# Side-chain replacements in a nanobody against a Streptomyces ParB/Sulfiredoxin domain-containing protein

Target, the ParB/Sulfiredoxin domain-containing protein: MFKYGDWLFDIDRAVHLLEERPRAVEQTPVANWAAAYRLSLLRPDYNGPSWYPIFGPDQSHFDAEHAMGTDLDQPVIIALLEFDSGPAHLLIDGVHRMYRAMSEGLPTLPAYVLTIAETDTIREH

Starting nanobody: DVQLVESGGGLVQAGGSLRLSCAASGFTFSKSYMYWGRQAPGKGREWVSGIFPDGSKTAYASSVKGRFTISRDNAKNTLYLQMNNLKPEDTALYYCVKWGGDPDEDPPSPLIFLYWGQGTQVTVSS

The two are predicted to dock like this:
């Protein structure tokens, strides 16, 4: 499960959907996702305040050593959400891969992008 | 206000070339990841090619690699797409796209909005 605000996304369901409905892989920019998730603040030598809720209040769920062992060839998963101002992308799987990519200076990662309808089918709330 | 205005589309025969331009304003162009997208008739939007803010890195969809070249001129706030050896399957409305979430510019948010131009039509005749 991936949680953002009041939303819960079923990642296992997303993976099964991607297996059933193949699509082209696109390249997604690492720097923008690293900024969006403030991934530079998760480096081991960071000692400032924590505010990012994905890894818990004290970032205790993030494991930098695990992140550096992830498979960067495995595409990340990006959900697509509709807002009045237009559609927005949300990275729902691959945050550890994104951290590794940022740390290694990689420009992009491969990604699958879900449609708005597909995103709705995997969202619990 | 982000403004993206595409130009350079038109009718061209298969094997031909076109150069698309996108005039950008309302944001710091040199700090933004930019890309070209396209939408063929009856299909969804497709990512075509992206370029880093400083122009140092580019990426291409497999269907256009070796035929299309993305570039940017940060002094003129302009994004380009050179399209060579055009095929009928390249027929589409081509969009200039700005990624949100610019490092050091935008407030951090896990939601990354994309900003699209109105598009320029490319039609490749057989």

The site comprised the target's Ala31–Tyr37 helix, strands carrying Glu26–Pro29 and Pro87–Leu91, and nearby residues including Tyr4, Arg38, Phe83 and Pro107. The nanobody met it mainly through CDR3. Numbering is sequential along each chain, not an antibody scheme. All structures and all gains, losses and ties were computed, not measured. Each design was compared with its parent, the best design up to that point.

## 1. P110Y, F113M, L114K

These CDR3 replacements gave a far poorer predicted binder. In the parent, Pro110 lay against target Tyr4, Tyr37 and Tyr52, Phe113 against target Phe83 and Ala88, and Leu114 against target His89. The variant had no reliable pose, so the loss could not be localized.

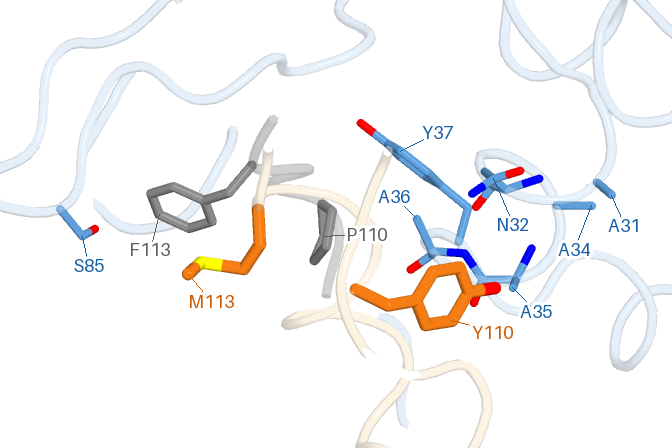
P110Y and F113M overlaid on the parent's pose near target Tyr37 and Ser85, with old side chains gray, new ones orange and target residues blue. Dashes in these pictures mark polar contacts in a single prediction; only those that persist from model to model count as bonds in the text.

## 2. P108R, I112G, L114S

Predicted affinity was much lower with these replacements, and the pose was uncertain. Binder Ile112 had packed against target Asn32, Trp33 and Ala36, which glycine has no side chain to do. Arginine at 108 may also have been repelled by target Arg38, the proline's former partner.

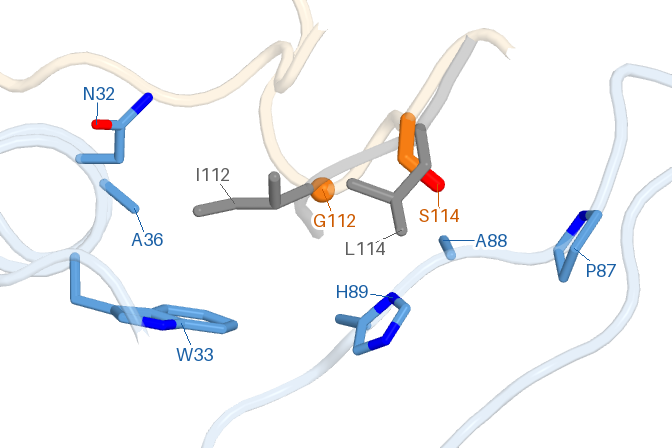
I112G and L114S overlaid on the parent's pose near target Trp33 and His89.

## 3. Y33D, F52L, S109Y

This design came out far behind in the prediction. Binder Tyr33 (CDR1) had rested on target Pro29 and Phe52 (CDR2) on target Pro107 and Thr108, while Ser109 only grazed the target. Aspartate is a poor substitute for a ring stacked on proline, but no dependable pose was available to test that explanation.

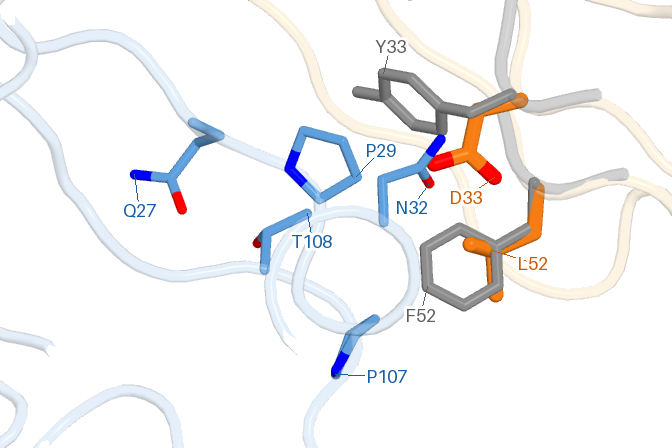
Y33D and F52L overlaid on the parent's pose near target Pro29 and Pro107.

## 4. Y33V, P103W, F113W

By the model, this combination was much less likely to bind, and its placement was unresolved. Binder Pro103 had sat against target Ala31 and Ala35, where tryptophan might have been too bulky. The smaller side chain at 33 or the larger one at 113 could equally have contributed.

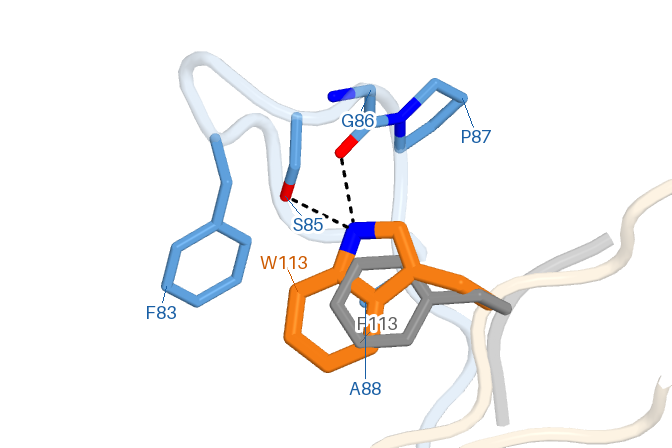
F113W beside target Phe83 and Ala88.

## 5. P108D, P110Y

Replacing these two CDR3 prolines yielded a poorer predicted binder. Aspartate could in principle have paired with target Arg38, but no credible pose emerged. Proline restricts the backbone, so the pair may have held the loop against target Arg38 and Tyr37.

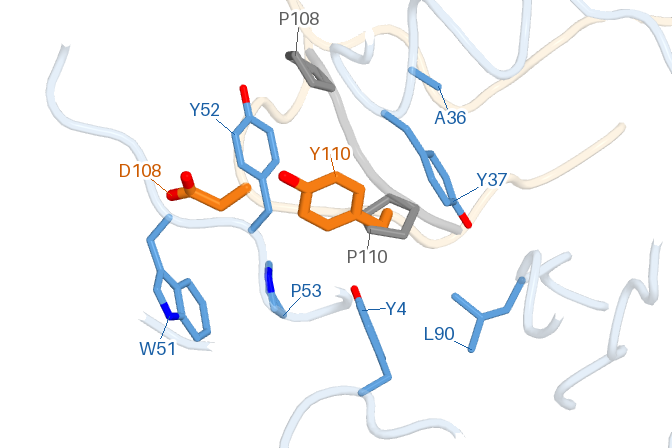
P110Y and P108D with target Tyr4, Tyr37 and Tyr52.

## 6. P103Y, P108D, I112Y

The design was far inferior by the score and could not be placed reliably. All three original residues had packed on the target helix or the adjoining Arg38. Tyrosine may have crowded the space that binder Ile112 filled beside target Trp33.

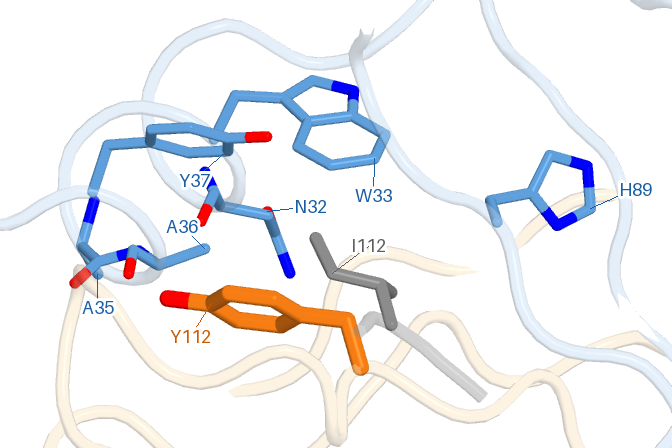
I112Y overlaid on the parent's pose near target Trp33 and Ala36.

## 7. Y33R, I112F, L114Q

These replacements lowered predicted affinity sharply, leaving no trustworthy pose. Phenylalanine kept position 112 hydrophobic but changed its shape, while polar side chains replaced those lying on target Pro29 and His89. Their effects could not be separated.

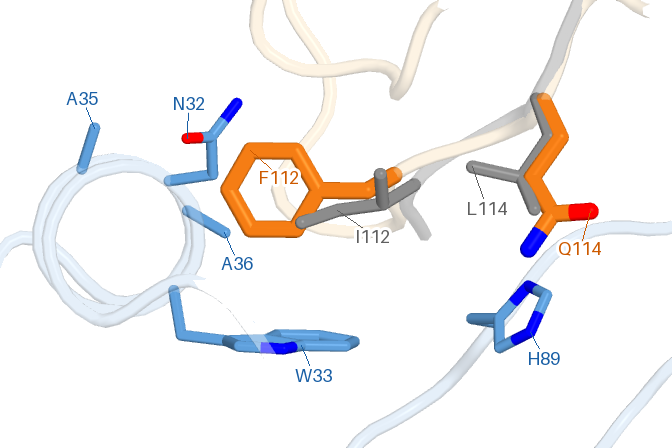
I112F and L114Q overlaid on the parent's pose near target Trp33 and His89.

## 8. Y33L, A59Y

This pair came out behind in the prediction. Binder position 33 moved from target Pro29 to Asn32, and position 59 from target Gln27 to Pro107. Binder Trp47 lost target Glu26, and binder Phe52 and Lys57 lost target Pro107, although binder Pro110 gained target Leu90. The larger side chain at 59 may have displaced its neighbors.

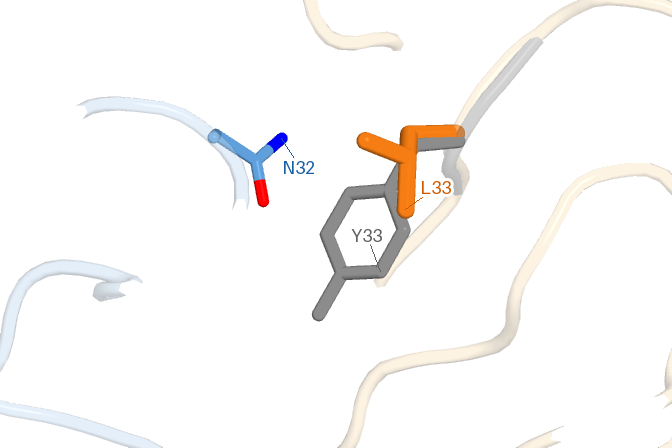
Y33L beside target Asn32, with the parent overlaid on the new pose.

## 9. P103N, P110L, I112N

These replacements made binding far less likely, by the model, and the pose was indeterminate. Asparagine put polar amides at positions that had packed on the target helix, including its Ala35 and Trp33. Leucine kept position 110 nonpolar but lacked proline's rigidity.

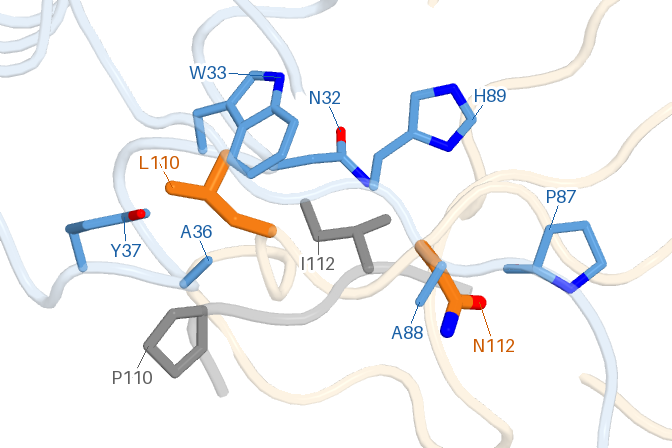
P110L and I112N overlaid on the parent's pose near target Tyr37 and Trp33.

## 10. F52S, S56G, W99F

This design was a better predicted binder and became the parent. Phe99 in CDR3 kept the tryptophan's contacts with target Pro29 and Trp33 and added Asn32, while binder Pro110 gained target Leu90. In CDR2, Ser52 gave up target Pro107 and Thr108, and position 56 stayed out of steady contact. The smaller ring at 99 may have fitted better, although its effect was not isolated.

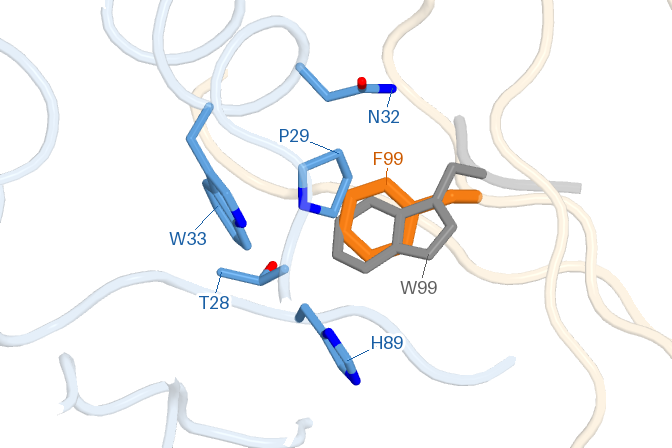
W99F among target Pro29, Asn32 and Trp33.

## 11. G55D, D106E, F113L

Predicted affinity was higher with these replacements, and all were carried forward. Binder Asp55 made no steady contact, and Glu106, like the aspartate, only brushed target Arg38. Binder Leu113 traded packing on target Phe83 and Ala88 for light contact along Ser85–Ala88. The contacts did not explain the gain.

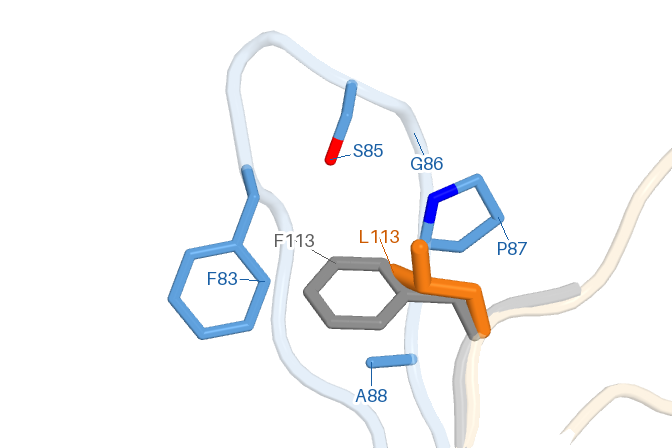
F113L near target Phe83 and Ser85–Ala88.

## 12. E106D, S109Q

This design finished about level in the prediction, and the parent was retained. Binder Asp106 no longer reached target Arg38, and Gln109 skimmed target Tyr4 and Ala36 as serine had. Binder Pro108 gained packing on target Arg38, while binder Phe99 lost target His89 and binder Pro107 lost target Ala35 and Ala36. Both replaced positions appeared peripheral.

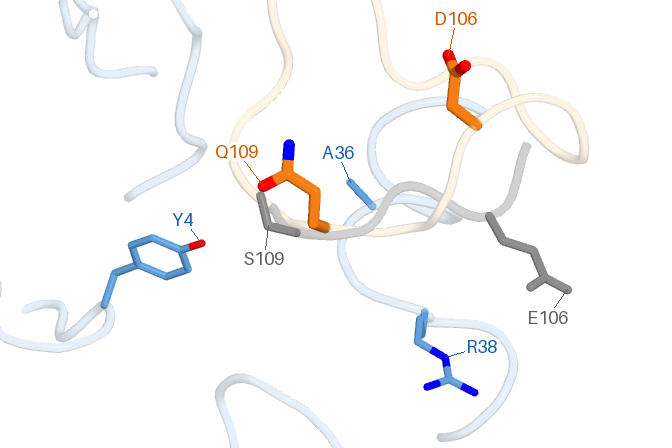
S109Q and E106D near target Tyr4, Ala36 and Arg38.

## 13. G100S, D102T

The pair was inferior by the score. Binder Ser100 kept the backbone hydrogen bond to target Asn32, and Thr102 touched Asn32 and Ala35 only lightly. Binder Phe99 lost target Trp33 and Pro103 lost target Asn32, though binder Leu114 gained target Pro87. The new side chains may have shifted this stretch of loop against the helix.

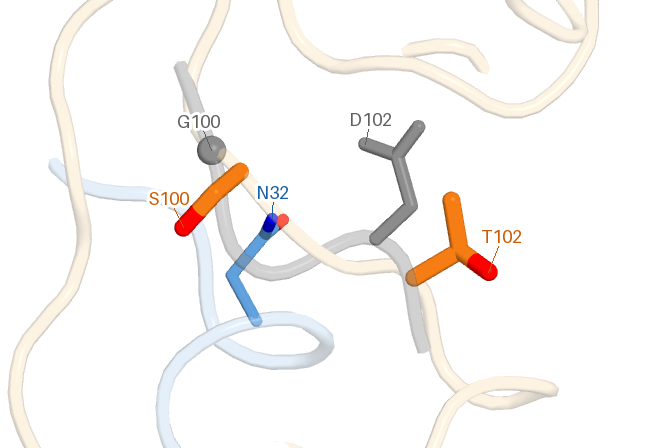
G100S and D102T beside target Asn32.

## 14. F99E, S109D, P110G

These replacements produced a much poorer predicted binder with no convincing pose. Binder Phe99 had packed among target Pro29, Asn32, Trp33 and His89, where burying a carboxylate would probably be costly. Glycine also removed the binder proline lying against target Tyr4 and Tyr37.

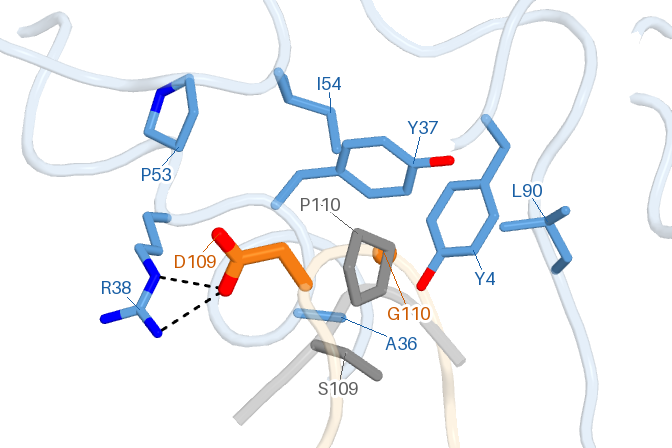
P110G and S109D near target Tyr4 and Tyr37.

## 15. F99Y, P107I

This pair came out ahead in the prediction and was carried forward. Binder Tyr99 kept the phenylalanine's packing and added hydrogen bonds to target Thr28, Trp33 and His89. Binder Ile107 lost the proline's packing on target Ala35 and Ala36 and its backbone hydrogen bond to Arg38. The new hydroxyl was therefore the likelier source of the gain, though it was not tested alone.

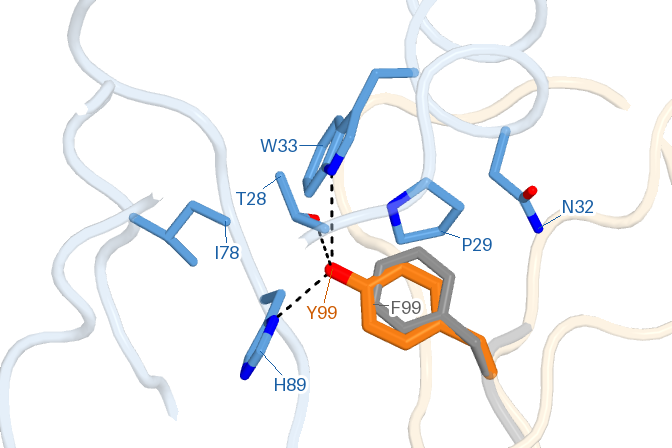
F99Y among target Thr28, Trp33 and His89.

## 16. G101P, S109M, I112T

By the model, this design was far less likely to bind. Binder Pro101 lost the glycine's backbone hydrogen bond to target Asn32, and that of Gly100 went too. The smaller Thr112 kept target Trp33 and the backbone pairing with His89, but lost Asn32 and Ala36. Binder Met109 reached target Tyr4, whereas Leu111 left it and Pro103 left target Ala35. Together these changes suggested a loosened hold on the helix.

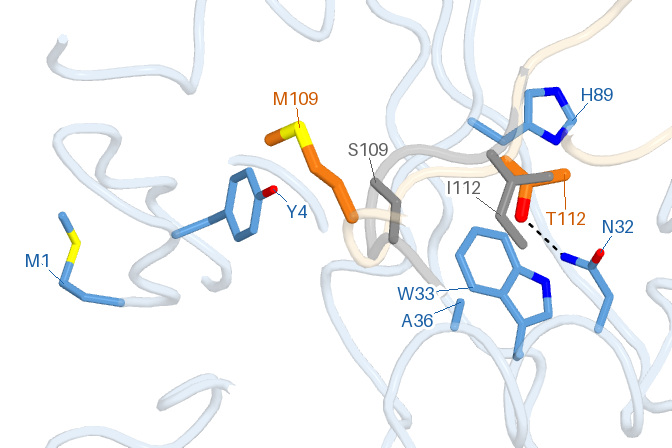
I112T and S109M near target Tyr4, Trp33 and Ala36.

## 17. G101M, S109L

Predicted affinity was lower with this pair. Binder Leu109 only grazed target Tyr4 and Ala36, and positions 100 and 101 again lost their backbone hydrogen bonds to target Asn32. Binder Tyr33 lost its hydrogen bond to the backbone of target Gln27, and Pro103 lost target Ala31. Added packing on target Pro87, Ala88 and Leu90 did not compensate. Since both proline and methionine at 101 accompanied the loss at Asn32, the loop may need glycine there.

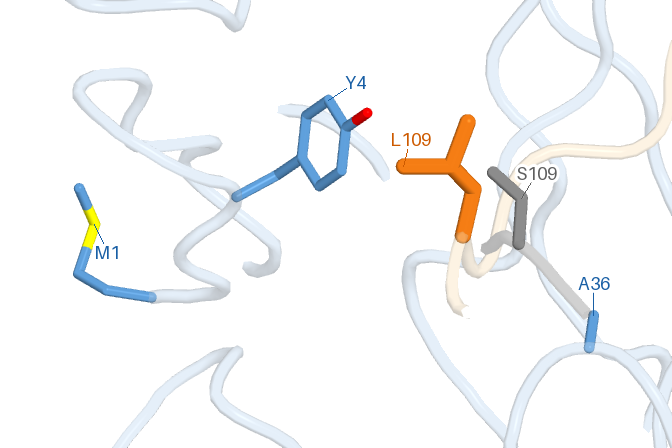
S109L near target Met1, Tyr4 and Ala36.

## The final design and the target's preferences

Design 15 was the best overall, a far better predicted binder than the start, with a confidently modelled interface. It carried F52S, G55D, S56G, W99Y, D106E, P107I and F113L.

Final sequence: DVQLVESGGGLVQAGGSLRLSCAASGFTFSKSYMYWGRQAPGKGREWVSGISPDDGKTAYASSVKGRFTISRDNAKNTLYLQMNNLKPEDTALYYCVKYGGDPDEEIPSPLILLYWGQGTQVTVSS

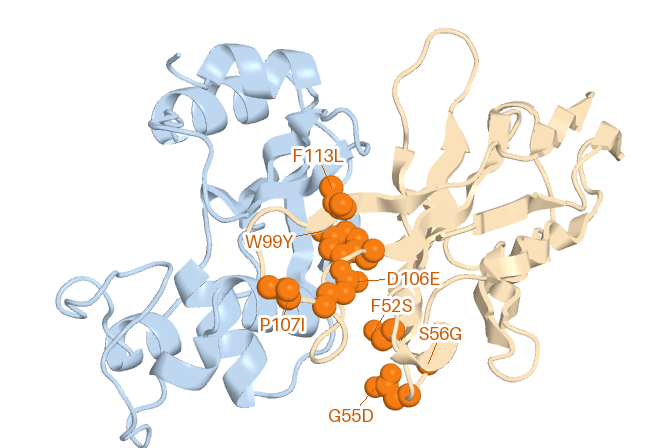
The final complex, with the target pale blue, the binder pale orange and side chains differing from the start as orange spheres.

The predictions favored a CDR3 fitted closely to the target helix and the His89 strand. Binder position 99 did best with tyrosine, whose ring packed near target Pro29 and Trp33 while it hydrogen-bonded to Thr28, Trp33 and His89. Glycines at binder positions 100 and 101 offered their backbones to target Asn32. Binder Ile112 supplied a branched hydrophobic side chain against the helix and backbone pairing with target His89.

The favored design also kept binder prolines 103, 108 and 110 against the helix and target Arg38, Leu111 against target Tyr4, Phe83 and Leu90, and Leu114 along target Pro87 and His89. Outside CDR3, binder Tyr33, Trp47 and Ala59 covered the target's Glu26–Pro29 strand. Binder positions 52, 107 and 113 could give up packing within improved designs.

The predictions argued against charge at binder position 99, side chains at 100 or 101, smaller, polar or aromatic substitutes for Ile112, and replacement of Tyr33, Leu114 or the retained prolines. Each of these was tried alongside other replacements, so the individual cautions remain inferences.